Substitutions in a minibinder against a Blastococcus DUF4254 protein

The target is a DUF4254 domain-containing protein from unclassified Blastococcus.

Target sequence: MADRTPTVVELMAEHTDAFLWNRSPDQQPDDDYVVDPAALGISPELVARLATWNVEWSRRALDLGGPGDRVVEAAAWAREGLRLAHRLQNEFDALGHDIDVRCAHDDDPRPLRERRGP

Starting binder: SVRLTEEQADIIIEALEKQLSALEEDPSALTEKMYRAVRHLYVTLSMFKGLDPDEVDIEGMDADEMIEFLEFLIEEFEEVKATGKSVRRKRPR

Every structure here, and every gain, loss or tie, is computed rather than measured.

The first mutant is K33D, in the binder's second helix, where the lysine only grazes target L64. Its predicted interaction keeps about the strength of the starting design, which remains the running best. The aspartate also just brushes L64, so charge here seems to matter little.

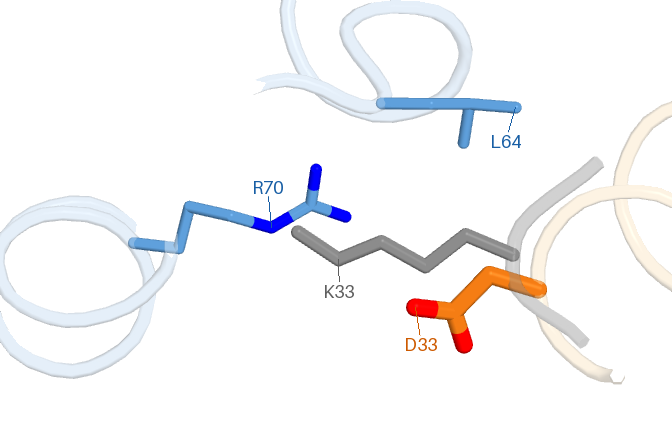
K33D near target L64 and R70, with the old side chain gray, the new one orange and target residues blue. Throughout, dashed lines are the polar contacts of just the one model drawn; only those that persist from model to model count as bonds in the text.

In L4E/E7R/L41R/K90E, binder L4 and K90 are marginal loop contacts, E7 touches target V55 and pairs with R59, and L41 rests against target H15 and L62. The set sharply weakens predicted affinity, and no reliable pose emerges. Burying an arginine at 41 or facing target R59 with a like charge could each be responsible.

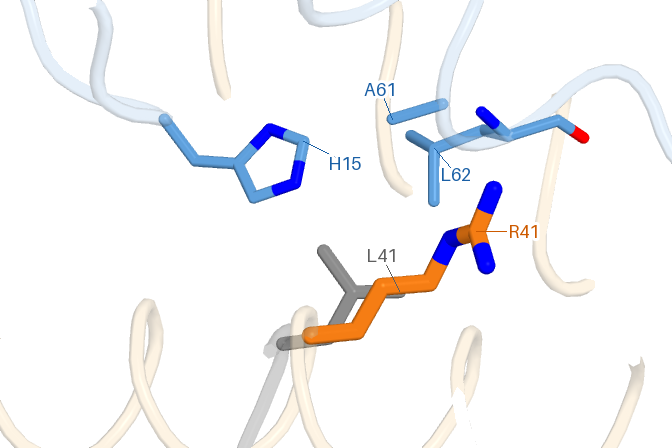
L41R, laid onto the earlier design's pose, beside target H15, A61 and L62.

E7L/I12F/A37T/K90F replaces that same glutamate, A37 against target L64, and two light contacts, I12 and K90. It seems unfavorable to modelled binding. Binder F12 reaches target H15, S58 and L62, and F90 meets target Y33, but the R59 salt bridge goes and both T37 and binder M34 lose hold of L64. Those losses may outweigh the aromatic packing.

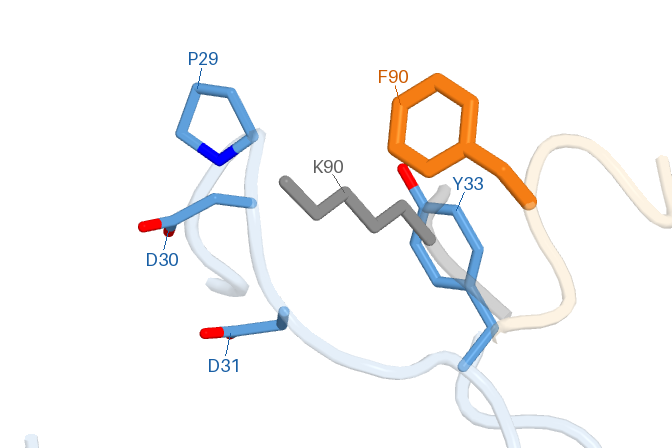
K90F with target P29, D30, D31 and Y33.

A37V alone enlarges the alanine lying against target L64. The predicted interaction loses strength against the running best. Valine still touches L64, and binder K33 now does too, but binder M34 no longer does. A branched side chain probably disturbs a close fit.

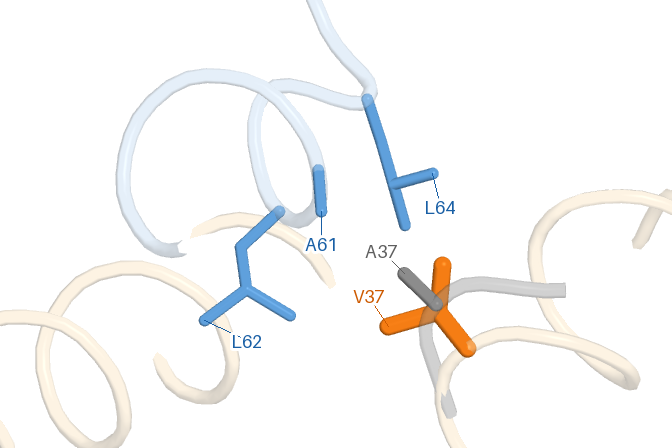
A37V with target A61, L62 and L64.

Q8N shortens a first-helix glutamine that touches target T16 and V55 and hydrogen bonds to the backbone of T16 and D17. It improves predicted affinity and becomes the running best. Asparagine keeps only the T16 packing and the D17 bond, but binder L4 settles against T16, R88 pairs with target D3, and R89 makes a backbone hydrogen bond to target D32. The shorter amide may let the binder seat more snugly.

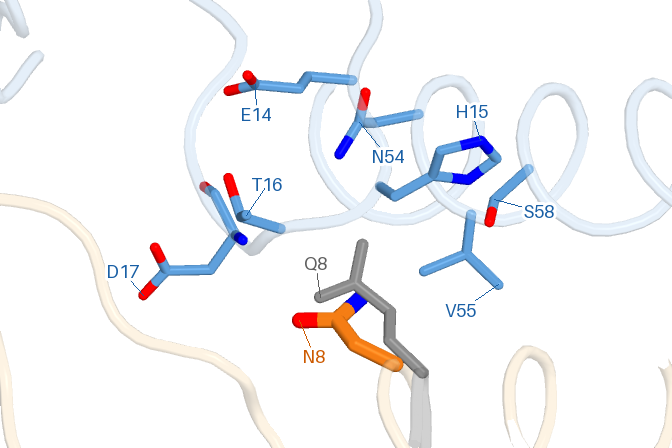
Q8N among target H15, T16, D17, V55 and S58.

E7Q/A37Y/H40Y/R91V alters the binder's contacts with target V55 and R59 (E7), L64 (A37), H15 and W57 (H40), and Y33 (R91). Placed in the running best, it seems strongly unfavorable to predicted binding, leaving no trustworthy pose. Tyrosine at 37 is a suspect, since even valine fares poorly there.

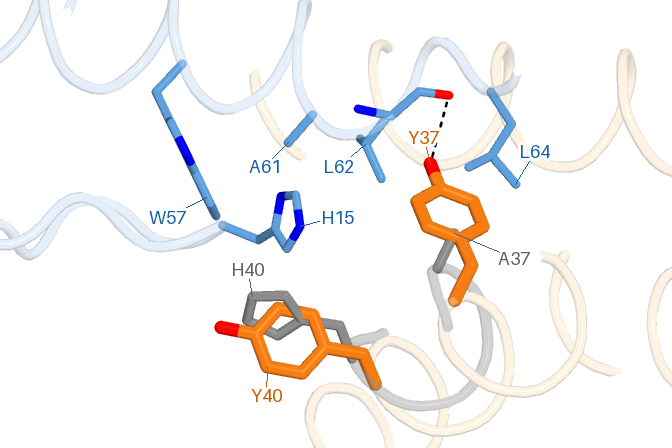
A37Y and H40Y with target H15, W57, A61, L62 and L64.

R3E reverses a charge in the binder's N-terminal loop, whose backbone hydrogen bonds to target D17. The modelled interaction loses strength. The backbone bonds survive, but the glutamate sits close to D17, and the contacts gained with Q8N disappear. Repulsion between the carboxylates is the likely cause.

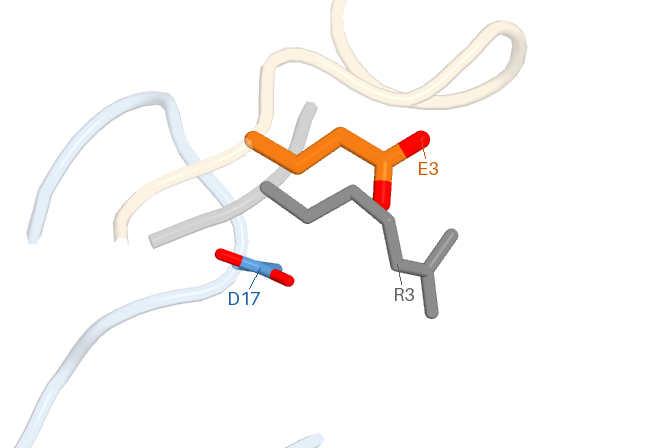
R3E beside target D17.

L4F/K33R/A37F/L41Y enlarges binder L4, against target T16, K33 and A37, both near L64, and L41, against H15 and L62. Predicted affinity falls steeply, and the complex cannot be placed with confidence. Crowding at 37 and 41 is plausible, though neither substitution is isolated.

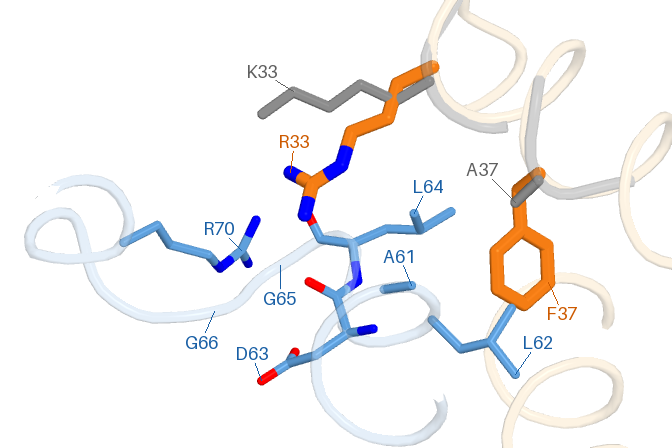
K33R and A37F, laid onto the earlier design's pose, near target A61 through G66 and R70.

S1N/E7I/K33Y/M47Y changes binder S1, whose backbone bonds to target D32, the salt-bridging E7, and the peripheral K33 and M47. It appears unfavorable to computed binding. The tyrosine at 33 bonds to the backbone of target R60 and A61, and Y47 meets target E14. Losing the terminal bond to D32 and the R59 bridge may cost more than these additions return.

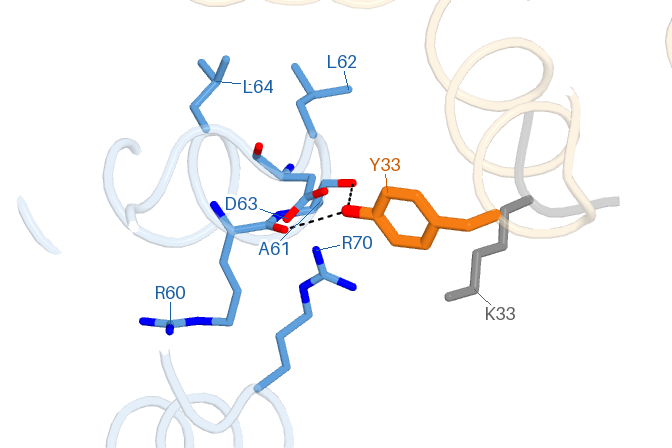
K33Y with target R60 through L64 and R70.

S1H/V2L/R89F/P92L remodels both ends of the binder. S1 bonds to target D32, V2 touches T16 and A18, and P92 touches Y33, while R89 pairs with target E14, lies across W21 and V34, and bonds to D32 and Y33. The predicted interaction keeps roughly its strength, and the running best stands. Histidine adds a bond to D32, L2 extends to W21 and V34, and F89 retains the packing and the Y33 backbone bond. These gains may offset the lost salt bridge and the looser contact at 92.

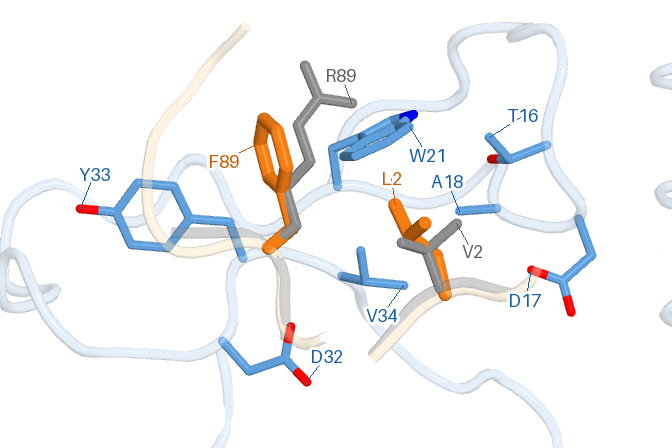
R89F and V2L with target T16, A18, W21, Y33 and V34.

R88M replaces a tail arginine that pairs with target D3, bonds to the D30 backbone and leans on D32. It leaves predicted affinity about as is and is not kept. Methionine retains only the D32 packing, so the polar contacts, perhaps largely solvent-exposed, appear dispensable.

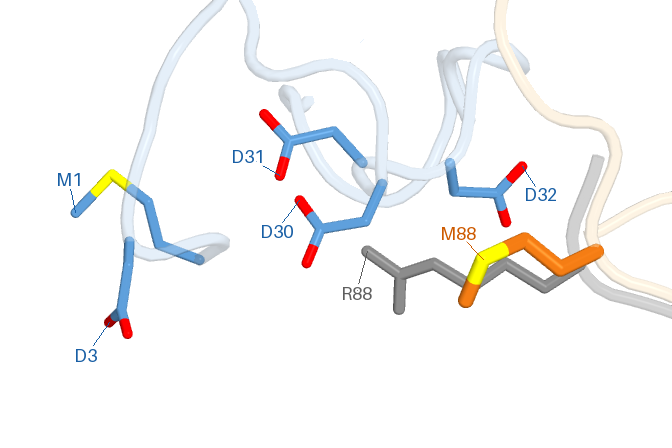
R88M with target D3, D30, D31 and D32.

N8Y puts a ring in place of the asparagine that touches target T16 and bonds to D17. This seems strongly unfavorable to modelled binding. Tyrosine contacts target H15, T16, D17, V55 and S58 and hydrogen bonds to T16, V55 and N54, yet binder L4 leaves T16 and R89 loses its D32 bond. Given the asparagine result, I suspect the ring wedges the partners apart despite its many contacts.

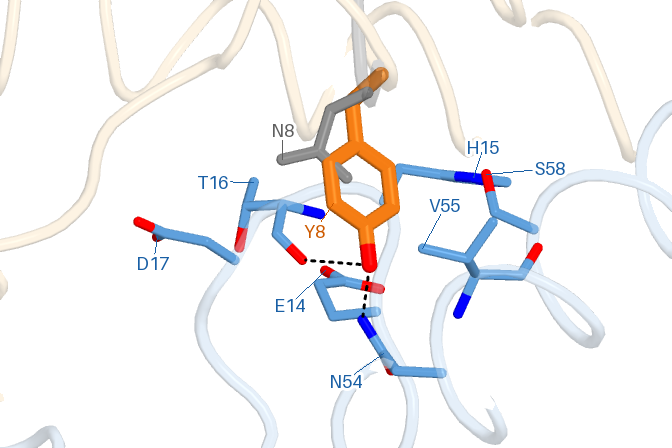
N8Y among target H15, T16, D17, N54, V55 and S58.

S1Y changes the terminal serine whose backbone bonds to target D32. The predicted interaction loses strength against the running best. That bond persists, but the contacts gained with Q8N vanish. The local contacts do not explain why.

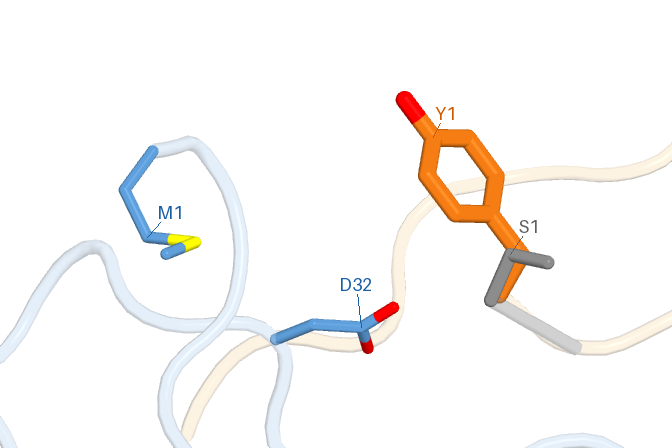
S1Y near target M1 and D32.

S1W/Q19Y/F48L/R91E changes that serine along with binder Q19, F48 and R91, which touch target L64, T16 and Y33 respectively. It weakens predicted affinity. Y19 bonds to the target L62 backbone, and binder E14 takes over the R59 salt bridge from E7. However, W1, L48 and E91 all largely lose their partners, which probably accounts for the decline.

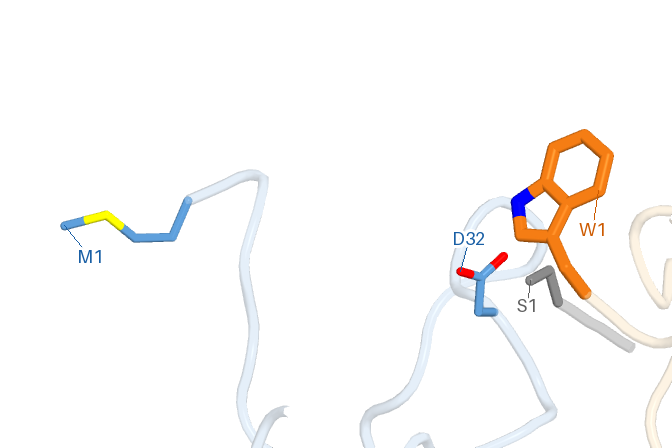
S1W near target M1 and D32.

K33L puts a hydrophobic residue where lysine skims target L64. It seems unfavorable to computed binding. Leucine makes no closer contact, and binder R91 even gains a bond to the target Q27 backbone, so the contacts leave this loss unexplained.

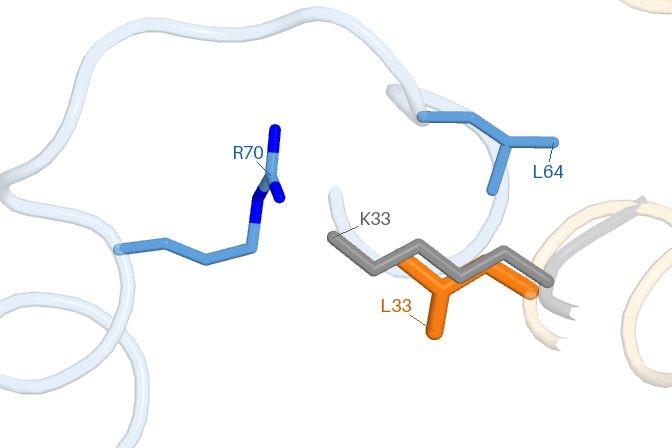
K33L near target L64 and R70.

Q19Y/K33D/H40D/R88K changes binder Q19 and K33 near target L64, H40 against H15 and W57, and R88 against D3, D30 and D32. The predicted interaction gains strength, making this the running best. Y19 again bonds to the L62 backbone, binder E14 replaces E7 as the partner of R59, and binder E14 and A15 close on L64 as M34 leaves it. D33 and D40 contribute little direct contact, while K88 holds D30 and D32. The rearranged first helix may be the benefit, but it also appeared in the weaker Q19Y-containing mutant, and no substitution can be credited alone.

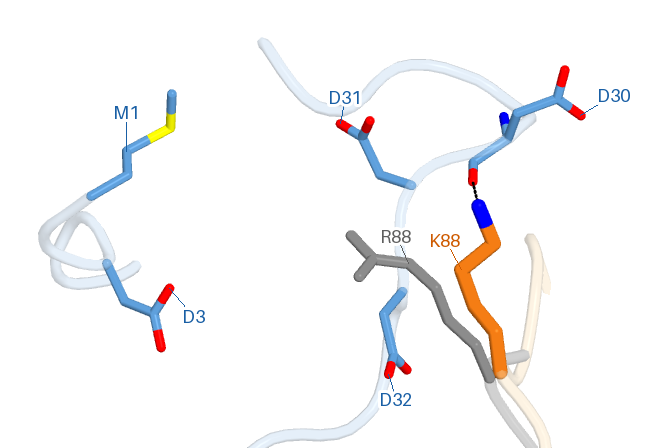
R88K with target D3, D30, D31 and D32.

The overall best is therefore Q8N/Q19Y/K33D/H40D/R88K, predicted to bind far better than the start, with a confidently modelled interface.

Final binder: SVRLTEENADIIIEALEKYLSALEEDPSALTEDMYRAVRDLYVTLSMFKGLDPDEVDIEGMDADEMIEFLEFLIEEFEEVKATGKSVKRKRPR

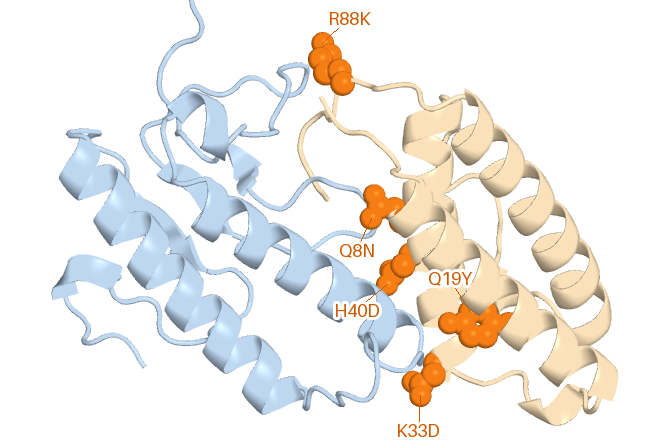
The final complex, with the target pale blue, the binder pale orange and side chains that differ from the start as orange spheres.

For this target, the predictions favor a close fit over added bulk. The binder's first helix wants a short amide at 8 against target T16 and D17, nonpolar residues at 11 and 15 along S58, R59, L62 and L64, and an acid within reach of R59. In the best design, binder K18 also pairs with target D63, and Y19 bonds to the L62 backbone. The second helix does best with alanine at 37, while leucine at 41 and phenylalanine at 48 cover target H15, L62 and T16, though those two were never changed alone.

The binder's termini supply backbone hydrogen bonds to target D17, P29, D32 and Y33, with positions 89 and 92 packing around W21, Y33 and V34. Position 88 is tolerant, and 33 accepts lysine or aspartate. The predictions argue against an acid at 3, tyrosine at 1 or 8, leucine at 33 and anything larger than alanine at 37.